An arginine on a helix stood at one edge of the site, offering a positive charge beside a largely nonpolar surface of helix and sheet. The target was the endoribonuclease YbeY from the Terrabacteria group, and the binder was a helical minibinder of 86 residues.

Target sequence: MRVSVTVQVRRPGITARRLQQIVRHVVRRHRSRIGSEIGVALVSDRTIRTLNAVFLHHDFPTDVLAFPAGPRNGPPPAGTGRYGGDIVISVDRARVQARAVGHPVGTEIALLAVHGVLHLLGYNDHRPRQASRMARRQRTLLAEAGIEVAG

Starting binder: MNKNKTKKERRIENVEKQLKEVNKELEELKKIPEYKDYFKEFDKMEFPNDIEFLKALMEVLKNVPGPEAFALFVKAAKALDDLKDL

Backbone model:
Amino acid sequence: MRVSVTVQVRRPGITARRLQQIVRHVVRRHRSRIGSEIGVALVSDRTIRTLNAVFLHHDFPTDVLAFPAGPRNGPPPAGTGRYGGDIVISVDRARVQARAVGHPVGTEIALLAVHGVLHLLGYNDHRPRQASRMARRQRTLLAEAGIEVAG
Amino acid sequence: MNKNKTKKERRIENVEKQLKEVNKELEELKKIPEYKDYFKEFDKMEFPNDIEFLKALMEVLKNVPGPEAFALFVKAAKALDDLKDL
Repeated sequence: MRVSVTVQVRRPGITARRLQQIVRHVVRRHRSRIGSEIGVALVSDRTIRTLNAVFLHHDFPTDVLAFPAGPRNGPPPAGTGRYGGDIVISVDRARVQARAVGHPVGTEIALLAVHGVLHLLGYNDHRPRQASRMARRQRTLLAEAGIEVAG
Repeated sequence: MNKNKTKKERRIENVEKQLKEVNKELEELKKIPEYKDYFKEFDKMEFPNDIEFLKALMEVLKNVPGPEAFALFVKAAKALDDLKDL
């Protein structure tokens, strides 16, 4: 699994290498057909809003976006390599959320990255029961990666 | 190295640097056989300014899979945002 990280903000609070390790961990913990490559971008609020507008994401929060590489609910196209998709994280939103919860921004970015990968894997959080299941999975995966999330 | 540059002149130079990087990475992406056909119609287009170039590029890139295309898309978005602030 190759994870490509683009950092467009200063002091994101987590290294690209650490973020790659976390994303690879989440994929390995699932018997995944997501593909061999995932892109991750750490951006500003302004840039994530621009990306959201271009992709016409309907009313999703602007803290993390997940973009499948193939058809919305299907595998990536055969013969083009196996792209798992892309994740965009607003570091500005992560900083606000980290302050509100009381943990480091790097922990929040890791949580958002896990959240994004779970969406690429087919999880969703549209209904309360689904959201609870996803949140438990996120906490478990972070703990396995050595990251404790309070609460 | 003009030490008397205004803030606006520094912002223009930064955007110009970003545009050069976007164009360079676009040309590198086009060299990859799996990607060259995505840009056939784009290559026939002419743009009146860099804002329209970046908008059109982003429309193409949103449908191009892979981490290199995505990284370029993110860079194009930032360049567009910075250019609109001038």

Every structure and every change in binding described here was computed, and none was measured.

In the starting model, the binder's fourth helix lay across the site. At one end, its Asp81 and Asp85 met that arginine, target Arg46. Binder Phe73, Val74 and Ala77 covered the middle, while Phe70 sat among target Ala41, Phe67, Asp86 and Val88. At the other end, binder Pro67 rested on target Glu37 and Tyr83. Each candidate was made from the best design so far, the incumbent, and its edits were kept only if predicted binding improved.

The first candidate combined P67R, A77Q and D81Q, and predicted binding was essentially unchanged. Besides replacing the proline, it put glutamines where binder Ala77 had touched target Leu51 and where Asp81 had hydrogen-bonded to target Thr50. The candidate could not be placed reliably on the target, so contacts could not explain why these substantial changes had so little net effect. The starting design remained the incumbent.

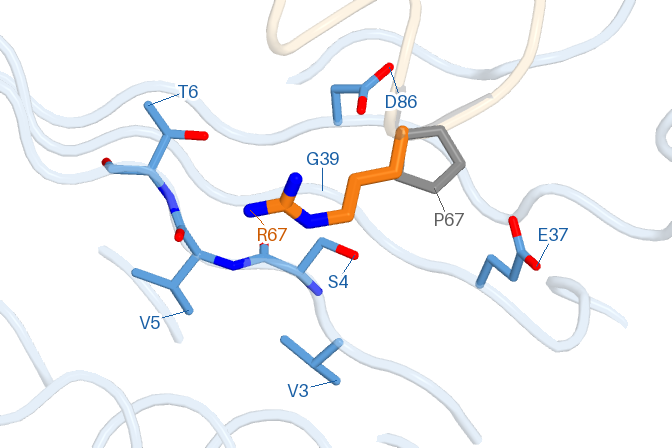
P67R is overlaid on the earlier design's pose, with the old side chain gray, the new one orange, and target residues including Ser4, Glu37 and Asp86 blue. Here and below, any dashes link polar atoms that lie close in one sampled model; the text follows the consensus of the predictions, so the two can differ.

With G66N, P67L and F70K, predicted affinity was lower. Binder Gly66, in the loop before the fourth helix, had grazed target Tyr83 alongside Pro67, and Phe70 had filled a mostly nonpolar hollow. No dependable pose emerged. Burying a charged lysine in place of an aromatic ring was a plausible cost, although the other edits may have contributed.

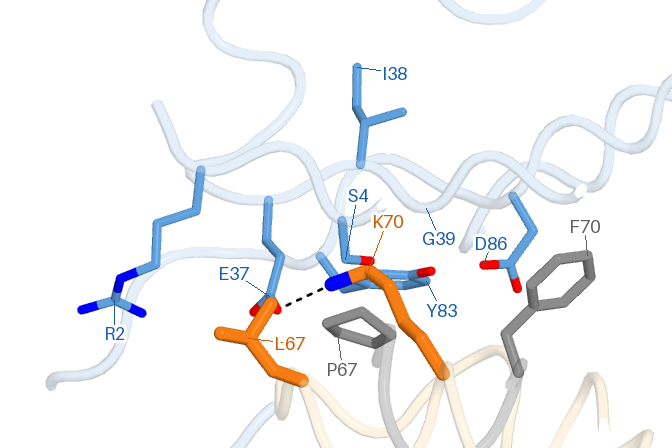
F70K and P67L are shown with target Ser4, Glu37, Tyr83 and Asp86.

K8R, E21V and P67V came next, and predicted binding was greatly improved. Binder positions 8 and 21, on the first helix, made no lasting target contact before or after. Val67 retained the proline's contacts with target Glu37 and Tyr83 and added Ser4, Ile38 and Gly39 on the target's sheet. Since glycine leaves room on a strand's surface, a compact branched side chain may have fitted well there, though P67V was not tested alone. Elsewhere, binder Asp81 gained a salt bridge to target Arg46, and binder Val74 lost its packing against target Gln8. All three edits were carried forward.

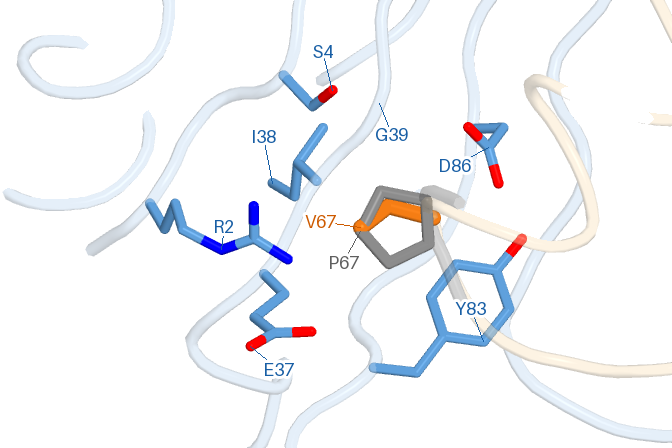
P67V is shown beside target Ser4, Glu37, Ile38, Gly39 and Tyr83.

The candidate bearing I32V, D43N and F73A had higher predicted affinity. Of these binder positions, only 73 lay at the interface. Its phenylalanine had leaned on target Leu51, Val54 and Phe55, whereas alanine only brushed Leu51. However, binder Met58 now reached target Val54, and binder Ala77 reached target Thr50. Removing the ring may have let its neighbours settle against the target's helix, although the distant edits could also have mattered. This candidate became the incumbent.

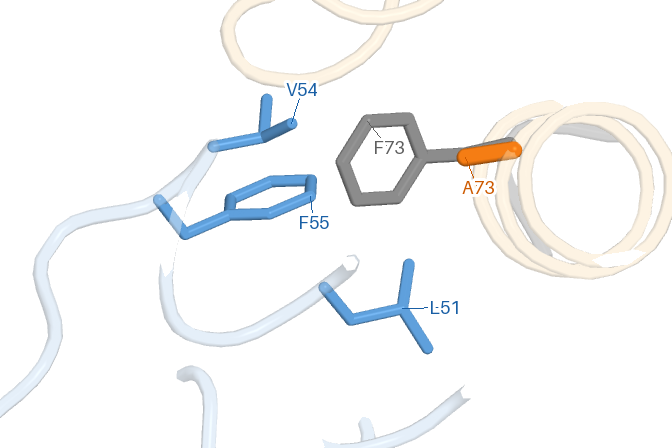
F73A is shown facing target Leu51, Val54 and Phe55.

Predicted binding was reduced by E59W with K75N. At binder position 59, tryptophan made only the same marginal contact with target Val54 as glutamate had, so its large ring found little use. Binder Asn75 formed a hydrogen bond to target Gln8, which the lysine had merely skimmed. The contacts did not explain the decline, but they showed that an added hydrogen bond need not bring a better prediction.

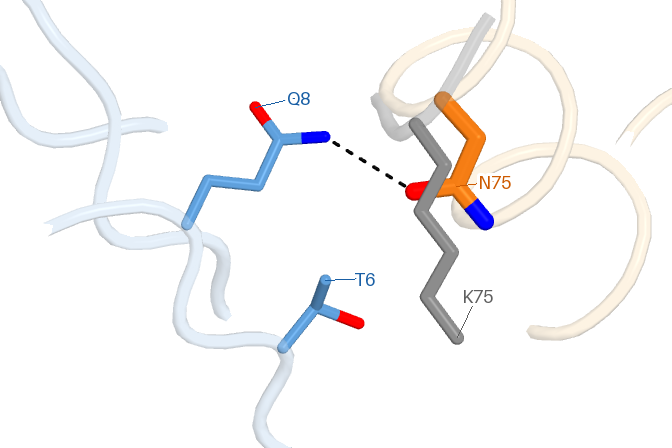
K75N is shown with target Thr6 and Gln8.

Pairing K62Q with P65T gave lower predicted affinity. Lys62, on the binder's third helix, had donated a hydrogen bond to the backbone of target Val54 while lying against Phe55, and glutamine kept only the Phe55 contact. In the binder's loop, Pro65 had met target Pro77, Thr80 and Tyr83, of which threonine kept only Tyr83. Either loss could have loosened this edge of the interface.

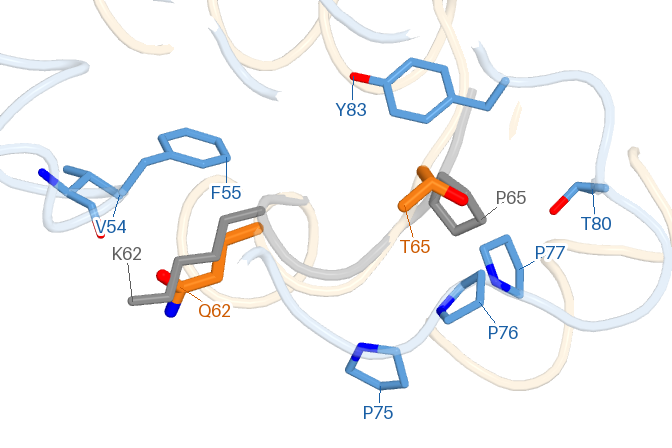
K62Q and P65T are shown with target Val54, Phe55, Pro77, Thr80 and Tyr83.

After G66M and A77H, predicted binding was sharply reduced. Binder Gly66 had lightly touched target Tyr83 and Asp86, and binder Ala77 had fitted against target Thr50 and Leu51. The new pose was too uncertain to interpret. Both edits put bulk where there had been very little, so crowding was a reasonable guess, as was the loss of glycine's backbone freedom in the loop.

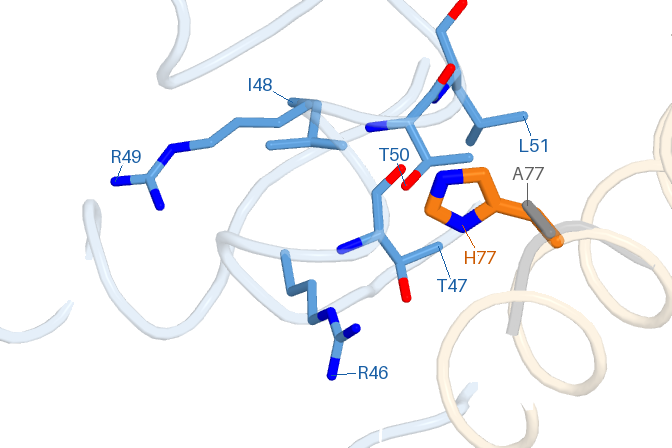
A77H is overlaid on the earlier design's pose near target Thr47, Thr50 and Leu51.

For E34Y, E59V and V74I, predicted affinity was lower. Binder Tyr34 spread along the target loop from Gly74 to Pro77, a region the glutamate had hardly reached, while Val59 stayed at the fringe of target Val54. Binder Ile74 kept the valine's contacts with target Gln8 and Ala41 and added Leu51. Against these gains, binder Lys62 lost its hydrogen bond to target Val54, and binder Ala77 parted from target Thr50. The extra bulk may have shifted the binder away from contacts it already had.

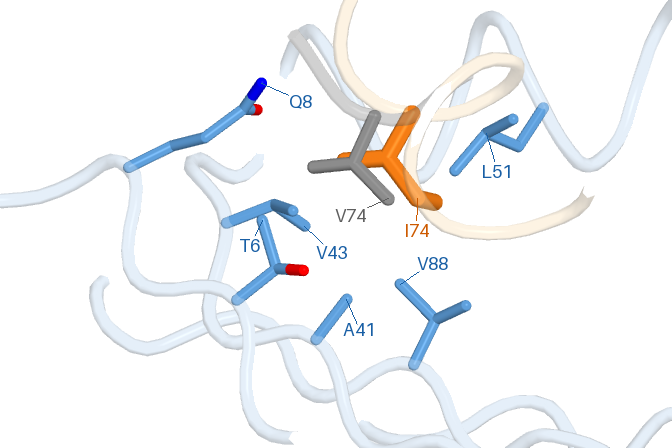
V74I is shown among target Gln8, Ala41, Val43 and Leu51.

Introducing V67M, F70Y and A73R made predicted affinity much lower. Binder Val67 had covered the sheet around target Gly39, binder Phe70 had nestled against target Phe67, Asp86 and Val88, and binder Ala73 had just reached target Leu51. All three replacements were larger, and no trustworthy pose resulted. Together they may have overfilled the interface or forced polar groups into nonpolar surroundings.

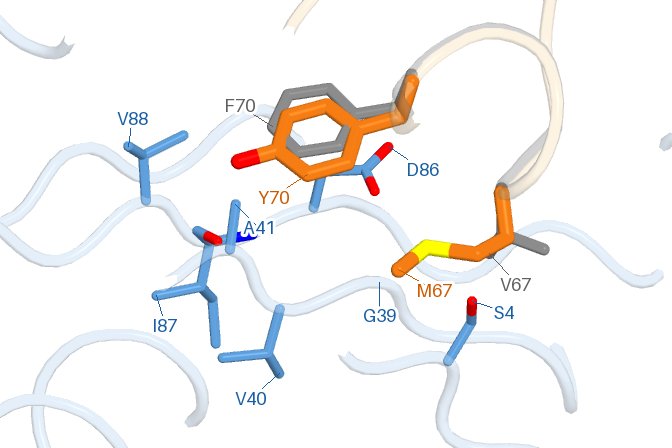
V67M and F70Y are overlaid on the earlier design's pose with target Ser4, Gly39, Ala41, Asp86 and Val88.

V67A together with K78A reduced predicted binding. Binder Ala67 held on to target Glu37 but gave up Ser4, Ile38, Gly39 and Tyr83, suggesting that a methyl group was too small to cover this patch. Binder Ala78 still touched target Gln8, although Val74 lost its backbone hydrogen bond to that residue. New contacts from binder Lys75 to target Thr6 and from binder Asp81 to the backbone of target Thr47 evidently did not compensate.

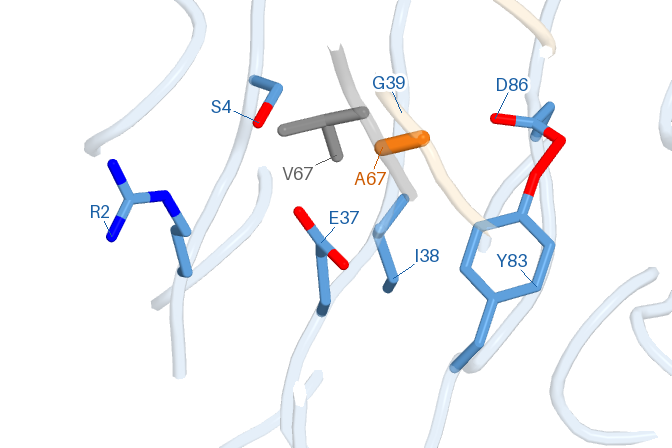
V67A is shown beside target Ser4, Glu37, Gly39 and Tyr83.

With P48K and K84E, predicted binding was improved. Binder position 48 lay in a loop and had no persistent target contact in either form. Binder Lys84 had hovered near target Arg46, placing like charges together, whereas Glu84 formed a salt bridge with it. Binder Asp81 also gained a hydrogen bond to the backbone of target Thr47. The charge reversal was the more visible explanation, though it was not separated from P48K. Both edits passed into the new incumbent.

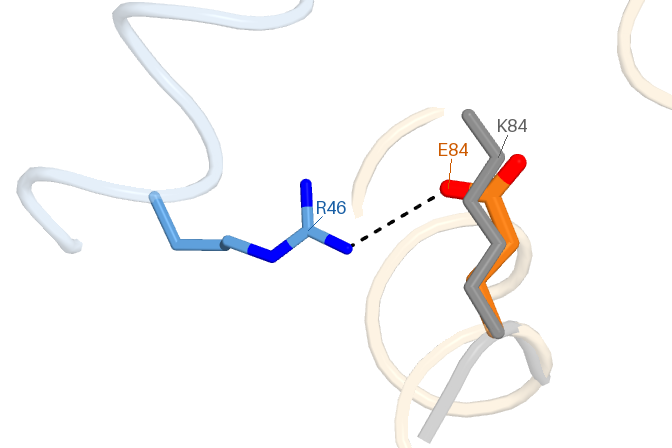
K84E is shown next to target Arg46.

Predicted affinity was far lower for V67R, A71V and A73Q. Binder Arg67 made a salt bridge with target Glu37 and kept Tyr83, but lost the valine's contacts with Ser4, Ile38 and Gly39. Binder position 71 lost its faint contact with target Thr6, while Gln73 lay against target Phe55 as the incumbent's alanine had. Binder Glu68 escaped the like charge of target Glu37 but also lost its salt bridge to target Arg2. The new ion pair seemed a poor exchange for a close fit on the sheet.

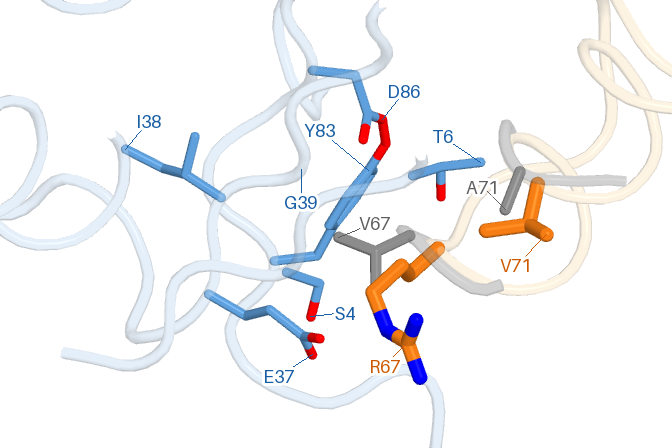
V67R and A71V are shown with target Ser4, Thr6, Glu37 and Tyr83.

The combination of E59Q, G66D and V74N greatly reduced predicted binding. Binder positions 59 and 66 kept their glancing contacts, but Asp66 now brought a negative charge near target Asp86. Binder Asn74 preserved the backbone hydrogen bond to target Gln8 while losing the nonpolar contact with Ala41. Binder Glu34 and Tyr35 also left target Pro77, and binder Lys62 lost its hydrogen bond. Charge repulsion and a polar group on a greasy patch were both plausible causes.

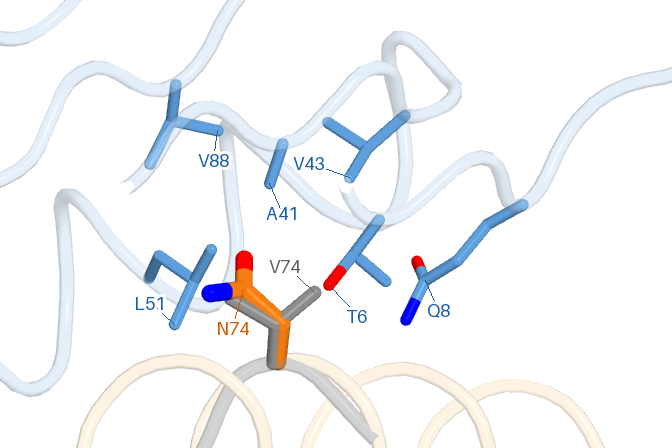
V74N is shown among target Gln8, Ala41, Val43 and Val88.

A candidate with K62E, F70N and V74E had much lower predicted affinity. Its placement was unreliable, leaving only the old contacts to reason from. Glutamate could not be expected to donate binder Lys62's hydrogen bond to target Val54. The other edits put polar or charged groups where binder Phe70 and Val74 had covered target Ala41, Phe55, Phe67 and Val88, side chains that offer nothing to replace lost water.

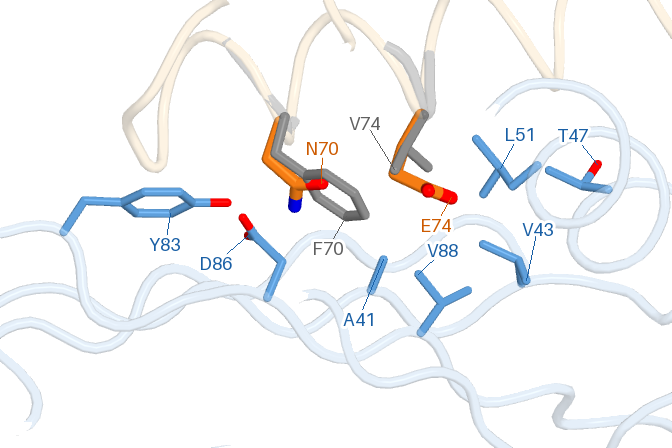
F70N and V74E are overlaid on the earlier design's pose near target Ala41, Leu51, Asp86 and Val88.

E59S and F70E left predicted binding strongly reduced. Binder Glu59 had scarcely met target Val54, whereas Phe70 had been surrounded by target Phe55, Phe67, Asp86 and Val88. No reliable pose was found. Suspicion fell mainly on position 70, where a carboxylate would have faced both nonpolar walls and another acid.

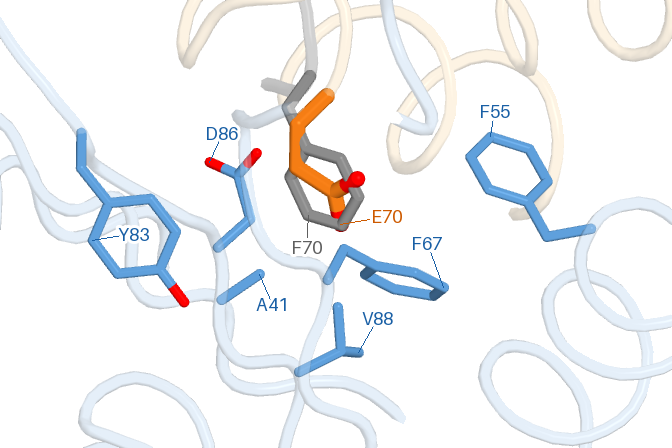
F70E is shown with target Phe55, Phe67, Asp86 and Val88.

When M58H, F70L and D85S were combined, predicted affinity was far lower. Binder Met58 had rested on target Val54, and binder Asp85 had paired with target Arg46. What replaced these contacts could not be modelled with confidence. Leucine kept position 70 nonpolar, so the result hinted that the ring's size and flat shape mattered, but the accompanying edits prevented a firm conclusion.

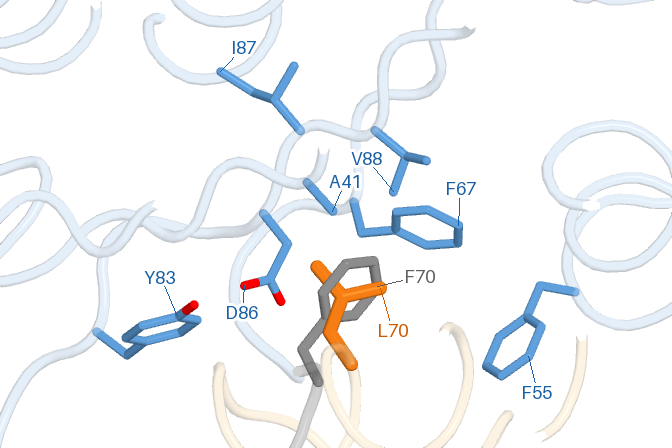
F70L is shown with target Ala41, Phe55, Phe67 and Val88.

K78Q and D81E reduced predicted binding. Binder Gln78 only skimmed target Gln8, against which the lysine had lain. Binder Glu81 kept the hydrogen bonds to target Thr47 but lost the aspartate's salt bridge to Arg46 and its hydrogen bond to Thr50. Contacts with target Pro77 and binder Val74's backbone hydrogen bond also disappeared. Because the charge at position 81 was the same, the extra methylene may have carried the carboxylate out of register.

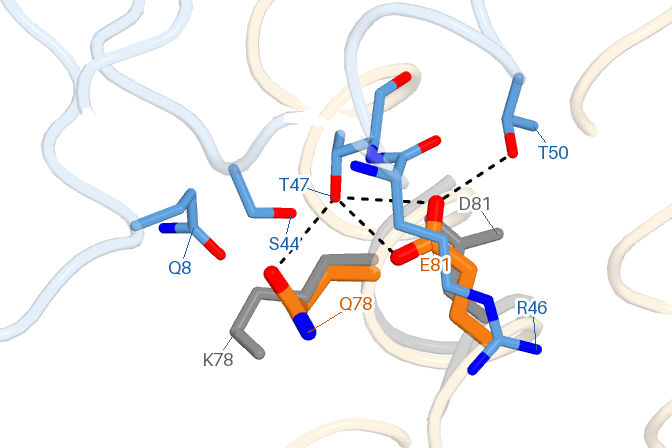
D81E and K78Q are shown with target Gln8, Arg46, Thr47 and Thr50.

Predicted affinity was lower with K62V, K75Y and E84Q. Binder Val62 touched target Val54 and Phe55 but had no amine for the hydrogen bond. Binder Gln84 made a hydrogen bond to target Arg46 in place of the salt bridge. Binder Tyr75 settled against target Thr6, while binder Ala73 lost contact with target Phe55. The new packing apparently did not repay the weakened polar interactions.

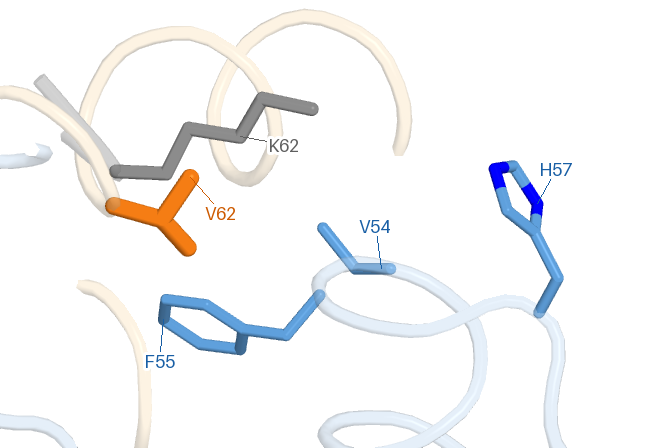
K62V is shown beside target Val54, Phe55 and His57.

The best design overall therefore carried K8R, E21V, I32V, D43N, P48K, P67V, F73A and K84E. Its predicted affinity was much higher than that of the starting design, and its interface was modelled with confidence.

Final binder: MNKNKTKRERRIENVEKQLKVVNKELEELKKVPEYKDYFKEFNKMEFKNDIEFLKALMEVLKNVPGVEAFALAVKAAKALDDLEDL

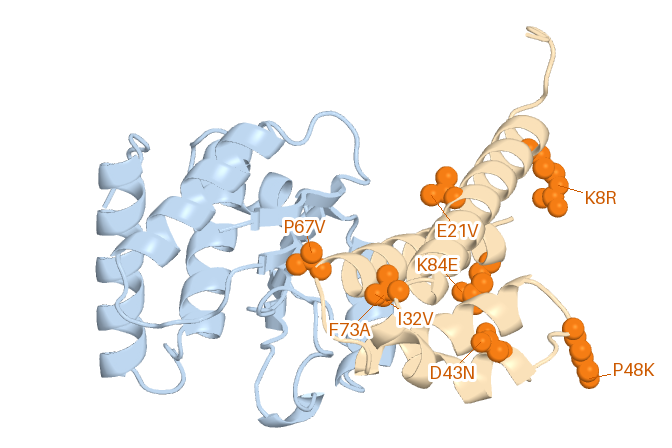
The whole final complex is shown with the target pale blue, the binder pale orange, and side chains that differ from the start as orange spheres.

The predictions favored a binder whose fourth helix matched the target closely in size and polarity, although edits always came in groups, so each preference remained an inference. At binder position 70 they favored phenylalanine, set among target Phe55, Phe67, Asp86 and Val88, and every candidate that replaced it had lower predicted affinity. They favored valine at binder position 67 over the sheet near target Gly39, valine at 74 against target Ala41, and small alanines at 73 and 77 facing the target's helix.

Around that core, the predictions favored binder Asp81, Glu84 and Asp85 gathered at target Arg46, with the shorter acid at 81, and binder Lys62 reaching the backbone of target Val54. Binder Glu68 at target Arg2, Lys78 at target Gln8 and Pro65 at target Tyr83 supported the rim. The changes to avoid, as far as the predictions went, were polar or charged groups at binder positions 70 and 74, added bulk at 66, 73 and 77, and new peripheral contacts gained at the expense of established ones.